# Nanobody design against an ArsR-family regulator: a mutation review

The target is a predicted transcriptional regulator of the ArsR family from Micrococcales; the sequence may be one domain of it.

Target sequence: MIESRTDDARHGALAAPARRALLALLQGSPDAASAAELAAGLGLHVTTVRFHLEQLEHAGLVRRSVERSGRRGRPAVRYRSVEADLVAARSEMIDALADVAAAGGPAPADEARRAGERWGASVDVPPGDALELTTHVLTRLGFEPEPAGDRLDLRGCPFRAAARRNQQVVCQIHLGLARAVAARADDGASVDVQLLPFVEPTLCQLTLTPTRSTP

Starting nanobody, numbered sequentially along the chain: QVQLQESGGGLVQAGGSLRLSCAASGSISSIFLMGWYRQAPGKEREFVAGIFKVGFPNYADSVKGRFTISRDNAKNTVYLQMNSLKPEDTAVYYCAVALRWTGGNVFADPGGYDYWGQGTQVTVSS

Backbone model:
């Protein structure tokens, strides 16, 4: 037997359909939830839900917390997904790092773009043209790019909150990334890459246009 | 924006079977729960069956043991296998999707569903 105890506990905790559904409720909720709320949500008894939450907590998949903004001042036990908390913590770290970068030095946008270029130089890309390579990389990063001619519509930006907060850092990193990826394509020398952030509140666009005629 | 396309309705004799399907398209990455409701003439719309993306089917008491809900996440399609059909199952069947939990029972509360299909008629003759 070479499986870790953590892997065994997670496997056992997710064998029950009700435990998977409880976790899905927690991941689909913007807020922490009480055992009573989760029980009402699934049409289960509170005692059944408490049992399943204990199993999920033991496996490290949920965490209990004390309600910090209670109007009565008394603590209330609420539950959150550990994975959802980790995602939120990473987003907070990205925001903080972008704030530091935005405040650093005389040309934070240029430094951010260069960092993106270094990143794009090192990612794995398939052979192909600039549109194909750029689409491939942005898809892997979760942007959900939708091609429209020589343009990619980016409706799924996973960094949108950070980009709104620090556009000159976050969007310039992604411009540098896209430029470096496109430059590695078969037609890379013929393509100019630009990023148009927030052409609509939830839409950014990456354009890949011909640079000029060559002899 | 999610578009729902229902199919599979029709006329069947009591004791027979039908399989409904509902395909979702559009902004489907956020779909959390898919379900079926039905509405008979002169009655309010009622819950039939629902299922999370991760599984965990739930059924109205009136259809338990006869209906089976299933989901193909690769096709973003939910199916309702209806066996041992009765004349009281005659209704328009609606597909519905929810994007998030808003509190309350996720299966029975129609206000918790964000998008609805146009419905497909199921008629069970005696």

The structures and the direction of every binding change below are computed, and no measurement has confirmed them.

## Trial 1: R100V/W101M/G104V/V106G

All four mutations fall in CDR3. In the parent, Trp101 packs against the target's Leu25, Ala33, Glu37, Leu38 and Gly41. Val106 packs on the target's Gly41 and shares a backbone-to-backbone hydrogen bond with it. Arg100 lightly meets Gly28, and Gly104 sits near Ala40 and Gly41.

Variant R100V/W101M/G104V/V106G is predicted to be strongly affinity-lowering, so the parent stays. The model finds no reliable placement for the variant. Losing the broad aromatic surface of Trp101 may contribute, but the four changes cannot be separated.

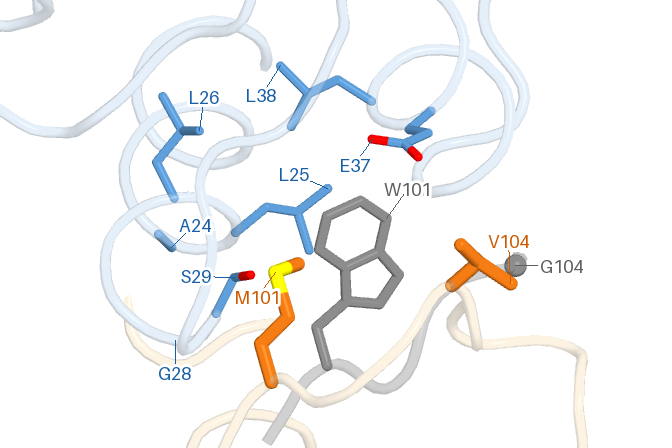
Close-up of W101M and G104V, with the variant laid onto the earlier design's pose: old side chains gray, new ones orange, and target residues, including Leu25, Glu37 and Leu38, blue. Here and below, any dashes link polar atoms that lie close in one sampled model; the discussion ignores those that don't recur across predictions.

## Trial 2: F52L

Phe52, in CDR2, packs on the target's Ala21, Leu25 and Leu42.

Following F52L, the complex with the target is predicted to be more stable, and this variant becomes the parent. Leu52 keeps only the packing on Ala21, while the binder's Val54 now reaches Ala24 and Val106 reaches Leu25. A smaller nonpolar side chain may let its neighbors settle closer to the target.

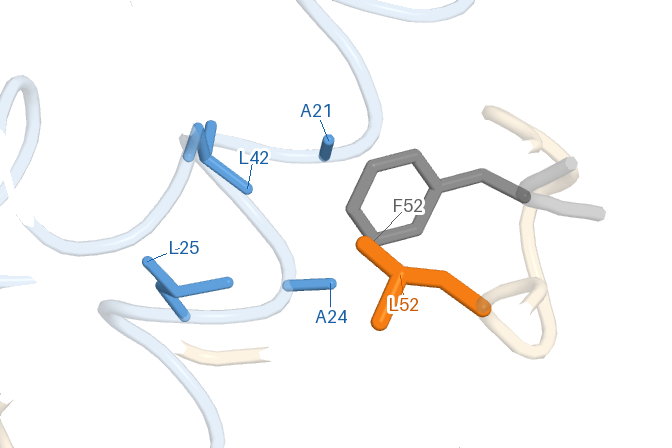
Close-up of F52L with target residues Ala21, Ala24, Leu25 and Leu42.

## Trial 3: F32L

Phe32, in CDR1, packs on the target's Ala24 and Leu25.

The affinity flag for F32L is up, again as a prediction, and the variant becomes the parent. Leu32 holds on to Ala24 alone. Elsewhere, Trp101 gains a backbone-to-backbone hydrogen bond with the target's Gly28, while Val106 no longer packs on Gly41. As at position 52, less bulk probably suits this surface while keeping it nonpolar.

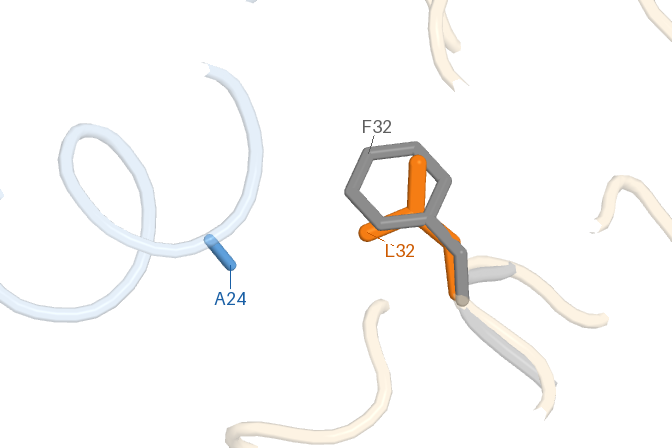
Close-up of F32L beside target residue Ala24, with the old binder laid onto the new pose.

## Trial 4: V106F

Val106, in CDR3, packs on the target's Leu25 and shares a backbone-to-backbone hydrogen bond with Gly41.

Variant V106F is annotated as affinity-preserving by prediction, and the parent is kept. Phe106 makes the same contacts. Both side chains are nonpolar, which probably explains why the larger one is tolerated.

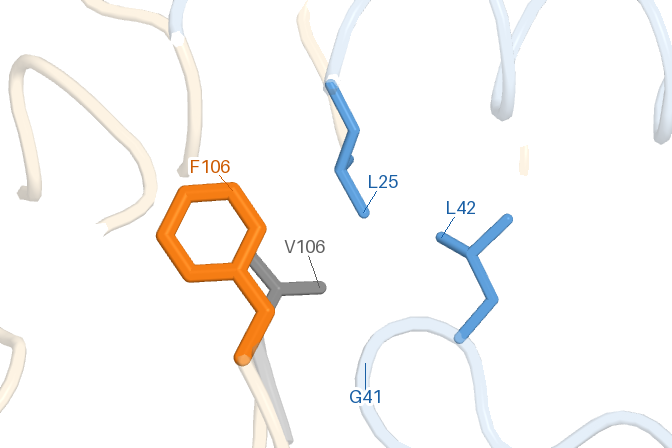
Close-up of V106F with target residues Leu25, Gly41 and Leu42.

## Trial 5: N105P

Asn105, also in CDR3, lies lightly against the target's Ala40, Gly41 and Gly43.

Following N105P, the complex is predicted to be about equally stable, so the parent does not change. Pro105 still lightly meets Ala40 and Gly41. Val106 picks up packing on Gly41 as Trp101 gives it up, an exchange that may account for the flat result.

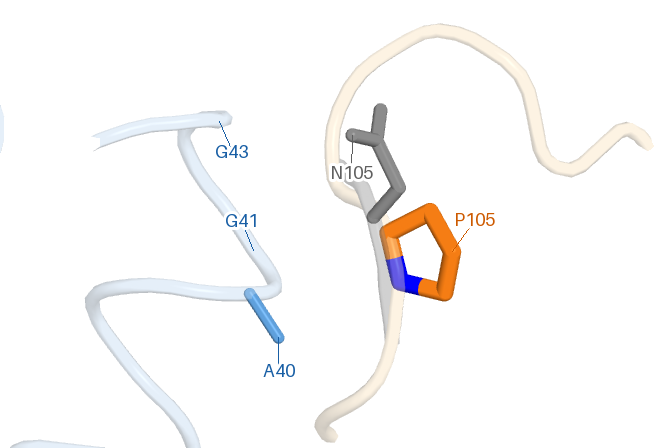
Close-up of N105P with target residues Ala40, Gly41 and Gly43.

## Trial 6: L52I/F56I/N105D/V106M

This trial changes both CDR2 and CDR3. Leu52 packs on the target's Ala21 and Leu25, and Phe56 on Pro17, Ala18, Ala21 and Leu44. Asn105 sits lightly by Ala40, Gly41 and Gly43. Val106 packs on Leu25 and bonds to Gly41 through the backbone.

The predicted affinity flag for L52I/F56I/N105D/V106M is sharply down, and the parent stays. No trustworthy pose emerges. F56I removes an aromatic ring from a nonpolar patch and N105D adds a negative charge; either could hurt, but the trial does not isolate them.

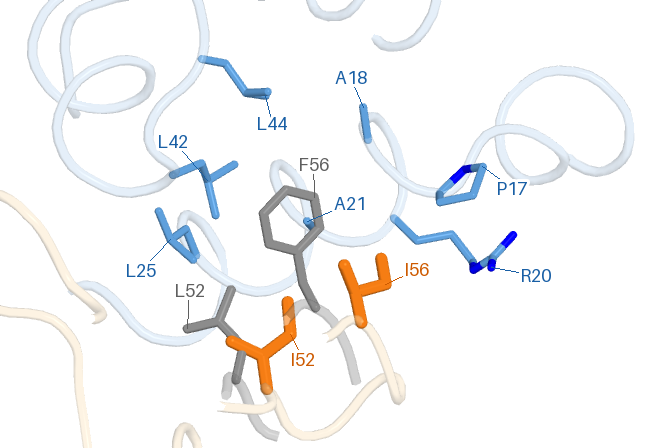
Close-up of F56I and L52I with target residues including Pro17, Ala21, Leu25 and Leu44.

## Trial 7: L52Y

Leu52 still packs on the target's Ala21 and Leu25.

Variant L52Y is predicted to be affinity-lowering, and the parent is retained. Tyr52 packs on Leu25, Gly41 and Leu42, and its side chain hydrogen-bonds to the backbone of Gly41. In exchange, Val106 loses both its packing on Leu25 and its backbone bond with Gly41. The bulkier residue probably gains its contacts at the expense of CDR3.

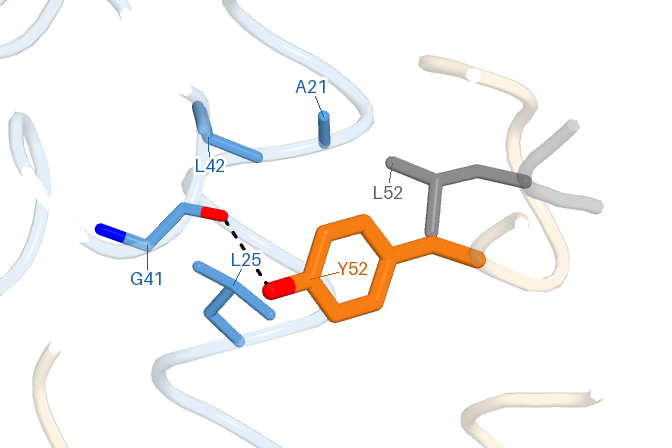
Close-up of L52Y with target residues Ala21, Leu25, Gly41 and Leu42.

## Trial 8: K53N/N105P/V106F/D109N

Lys53, in CDR2, lightly touches the target's Ala24. In CDR3, Asn105 grazes Ala40, Gly41 and Gly43; Val106 packs on Leu25 and bonds to Gly41 through the backbone; Asp109 has no steady contact with the target.

Following K53N/N105P/V106F/D109N, the complex is predicted to be more stable, and the variant becomes the parent. Pro105 now packs on Ala40, and Phe106 on Leu25 and Gly41. The backbone-to-backbone bond with Gly41 passes from position 106 to Gly104, and Phe56 loses Pro17. Asn53 keeps the light touch on Ala24, and Asn109 remains without steady contact. N105P and V106F were each about neutral alone in the earlier parent, so the gain may come from the combination or from the two untested charge removals.

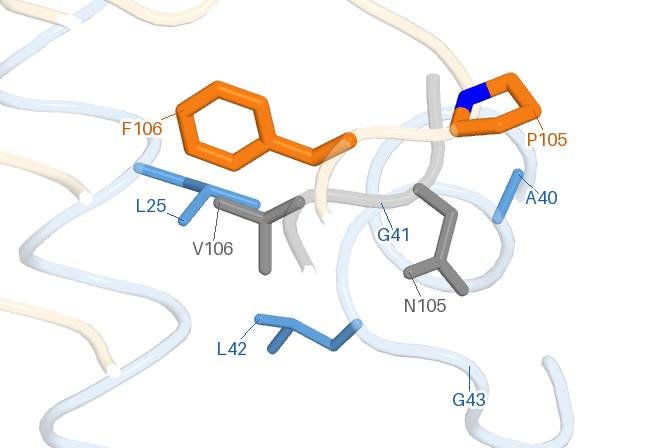
Close-up of V106F and N105P with target residues Leu25, Ala40, Gly41, Leu42 and Gly43.

## Trial 9: L52N

Leu52 packs on the target's Ala21 and Leu25, as before.

The affinity flag for L52N is predicted to be far down, and the parent stays. The model can no longer place the binder with confidence. A polar amide is probably a poor replacement for a nonpolar side chain against Ala21 and Leu25.

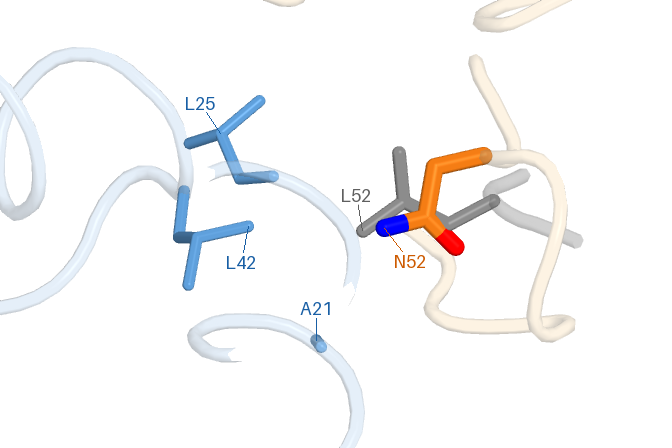
Close-up of L52N with target residues Ala21, Leu25 and Leu42.

## Trial 10: S30F/L52Y/V54D/G104A

Ser30, in CDR1, has no steady contact. In CDR2, Leu52 packs on the target's Ala21 and Leu25, and Val54 on Arg20 and Ala24. Gly104, in CDR3, shares a backbone-to-backbone hydrogen bond with Gly41.

Variant S30F/L52Y/V54D/G104A is predicted to be strongly affinity-lowering, leaving the parent in place. Its pose is unreliable. L52Y was already unfavorable alone in an earlier parent, and V54D puts a charge where a nonpolar side chain met Ala24, so both are suspects, though neither is proven.

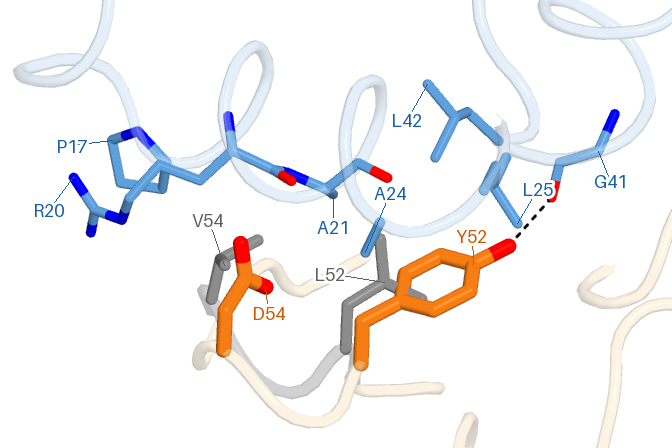
Close-up of L52Y and V54D with target residues including Arg20, Ala21, Ala24 and Leu25.

## Trial 11: L52R

The same Leu52, packed on the target's Ala21 and Leu25, is replaced again.

Following L52R, the complex is predicted to be much less stable, and the parent is unchanged. No dependable interface is modelled. A long, positively charged side chain is likely to fit badly on this nonpolar patch, which also has the target's own Arg20 nearby.

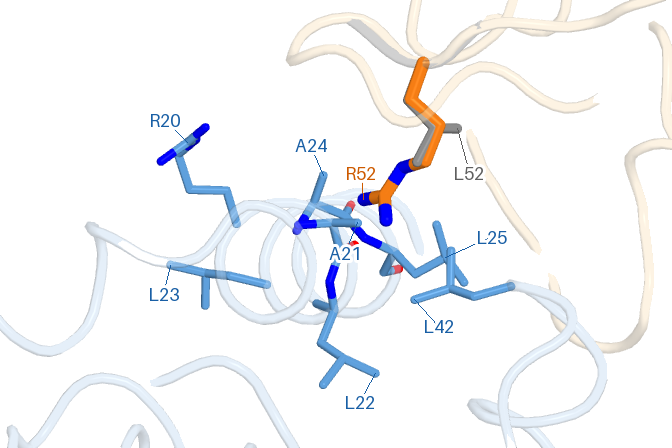
Close-up of L52R, laid onto the earlier design's pose, with target residues including Arg20, Ala21 and Leu25.

## Trial 12: N53W/V54I/F56M/W101Y

In CDR2, Asn53 lightly touches the target's Ala24, Val54 packs on Arg20 and Ala24, and Phe56 on Ala21, Leu42 and Leu44. In CDR3, Trp101 packs on Leu25, Ser29, Ala33, Glu37, Leu38 and Gly41, with a backbone-to-backbone bond to Gly28.

The predicted affinity flag for N53W/V54I/F56M/W101Y is strongly down, and the parent stays. The model offers no confident arrangement. Reduced aromatic surface at positions 56 and 101 is a plausible cause, but the mutations were not tested singly.

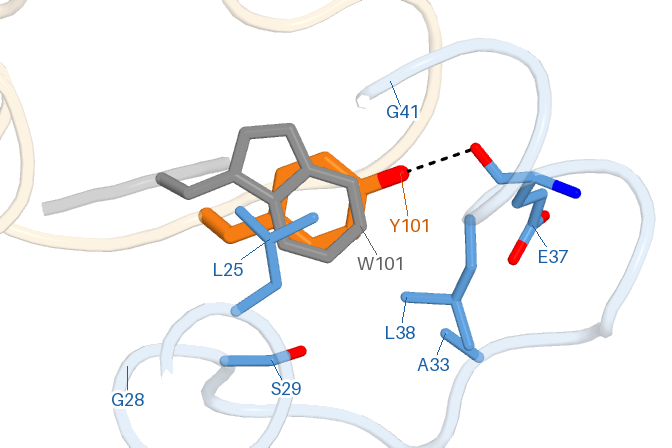
Close-up of W101Y with target residues including Leu25, Gly28, Glu37 and Leu38.

## Trial 13: G26Y/L32T/F56W/N58F

Gly26, in CDR1, has no steady contact, while Leu32 packs on the target's Ala24. In CDR2, Phe56 packs on Ala21, Leu42 and Leu44, and Asn58 lightly touches Leu42.

Variant G26Y/L32T/F56W/N58F is predicted to be affinity-lowering, so the parent remains. Trp56 packs more widely, adding Pro17 and Ala18, and its side chain hydrogen-bonds to the backbone of Leu42. Phe58 packs on Gly41 and Leu42, Tyr26 grazes Glu146, and Val54 gains Ala21. Thr32, however, only brushes Gly28. Gly104 loses its backbone bond with Gly41, Phe106 its packing there, and Phe107 its packing on Leu42. The added bulk in CDR2 may cost more in CDR3 than it earns.

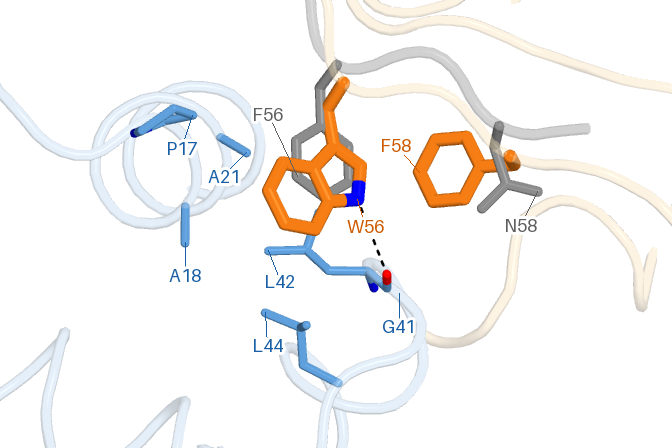
Close-up of F56W and N58F with target residues including Pro17, Ala21, Gly41 and Leu42.

## Trial 14: L32F

Leu32 packs on the target's Ala24; this mutation restores the starting residue in the newer parent.

Following L32F, the complex is predicted to be much less stable, and the parent stays. Phe32 packs on Leu25 instead of Ala24. Leu52 loses Leu25, and Trp101 loses both its packing on Gly41 and its backbone bond with Gly28. The larger ring probably competes for space around Leu25.

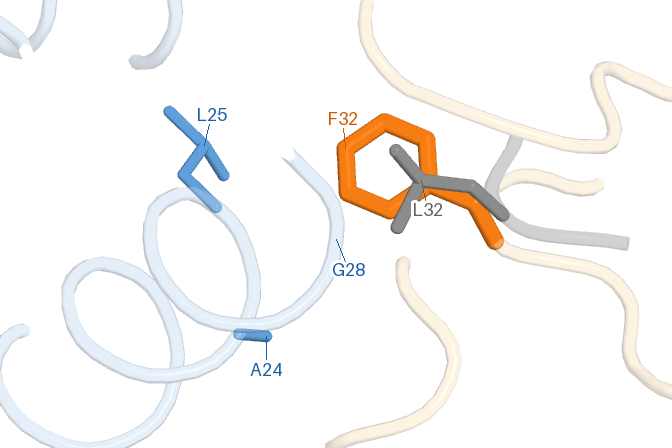
Close-up of L32F with target residues Ala24, Leu25 and Gly28.

## Trial 15: N53S

Asn53 lightly touches the target's Ala24.

The affinity flag for N53S is predicted to be about flat, and the parent is kept. Ser53 makes no steady contact. So slight a touch probably contributed little.

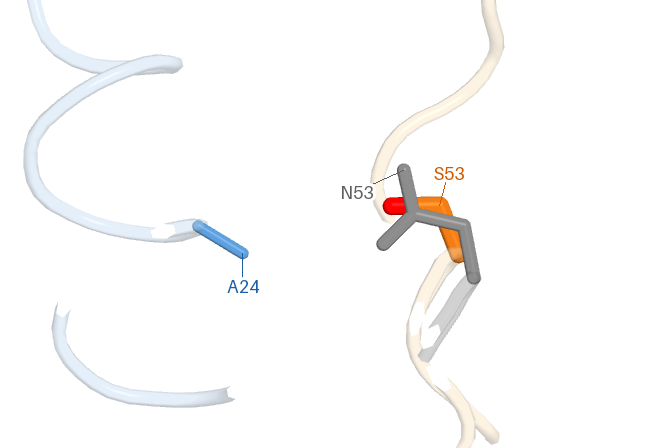
Close-up of N53S beside target residue Ala24.

## Trial 16: P105L

Pro105 packs on the target's Ala40.

Variant P105L is predicted to be roughly affinity-preserving, and the parent does not change. Leu105 rests lightly on Ala40 and Gly41. Both residues are nonpolar, which may be enough at this position.

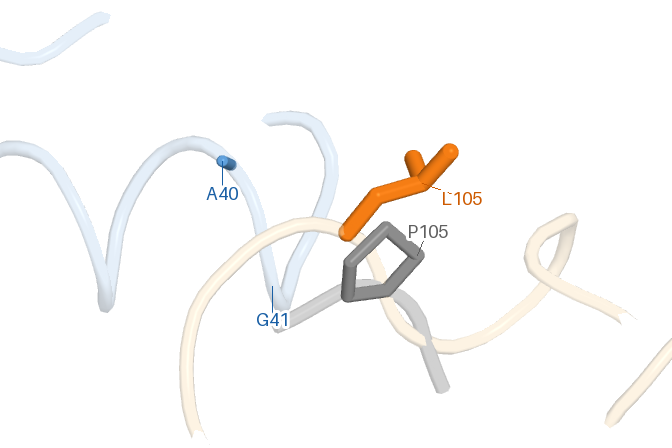
Close-up of P105L with target residues Ala40 and Gly41.

## Trial 17: S27G

Ser27, in CDR1, lightly touches the target's Glu144, Glu146 and Arg155.

Following S27G, the complex is predicted to be about equally stable, and the parent stays. Gly27 makes a backbone hydrogen bond to Glu146, yet the prediction does not improve; the contacts do not explain why.

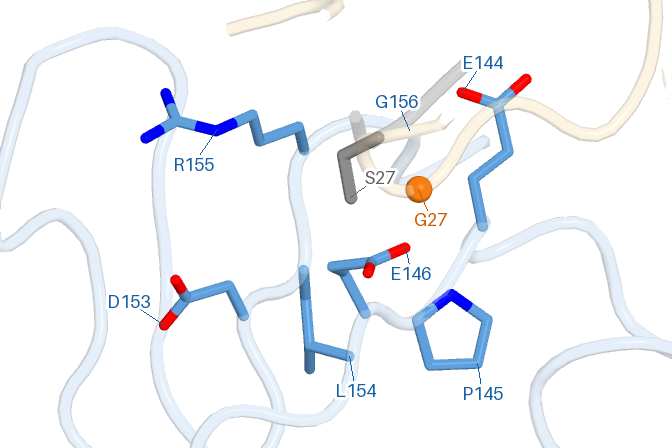
Close-up of S27G with target residues including Glu144, Glu146 and Arg155.

## The final design

The best design is the variant from trial 8, which carries F32L, F52L, K53N, N105P, V106F and D109N relative to the start. It is predicted to bind far better than the starting nanobody, through an interface modelled with moderate confidence.

Final sequence: QVQLQESGGGLVQAGGSLRLSCAASGSISSILLMGWYRQAPGKEREFVAGILNVGFPNYADSVKGRFTISRDNAKNTVYLQMNSLKPEDTAVYYCAVALRWTGGPFFANPGGYDYWGQGTQVTVSS

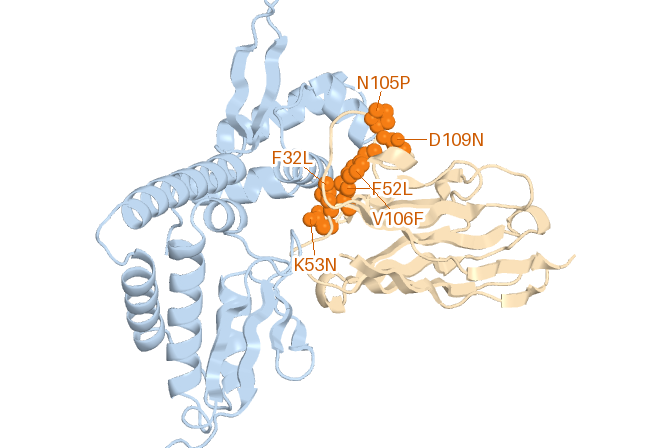
The whole final complex, with the target pale blue, the binder pale orange, and side chains that differ from the start shown as orange spheres.

## What this target wants from a binder

The predictions favor a nonpolar, closely fitted surface over the target's helical patch around Ala21, Ala24, Leu25 and Leu42. Position 52 gives the clearest lesson: Leu is preferred to Phe, Tyr, Asn and Arg, each compared singly. Ile there was tried only in a group. Position 32 also favors Leu, since exchanges with Phe point the same way in two parents; Thr remains unresolved.

Trp101 spans Leu25 to Gly41 and Phe56 covers Ala21, Leu42 and Leu44, so keeping both aromatics is the prudent choice. Their replacements failed only in groups, which leaves the individual effects open. The same doubt applies to Val54, beside Arg20 and Ala24, and to Gly104, whose backbone meets Gly41.

Position 106 accepts Val or Phe, and position 105 tolerates Asn, Pro or Leu. Position 53 accepts Asn or Ser, and position 27 Ser or Gly. These sites offer freedom, but little predicted gain from single changes.

What to avoid is polarity or charge at position 52, and excess bulk at 32 or 52. New contacts are not enough by themselves: Tyr52 and the group containing Trp56 both gained some, lost others in CDR3, and were predicted to bind less well.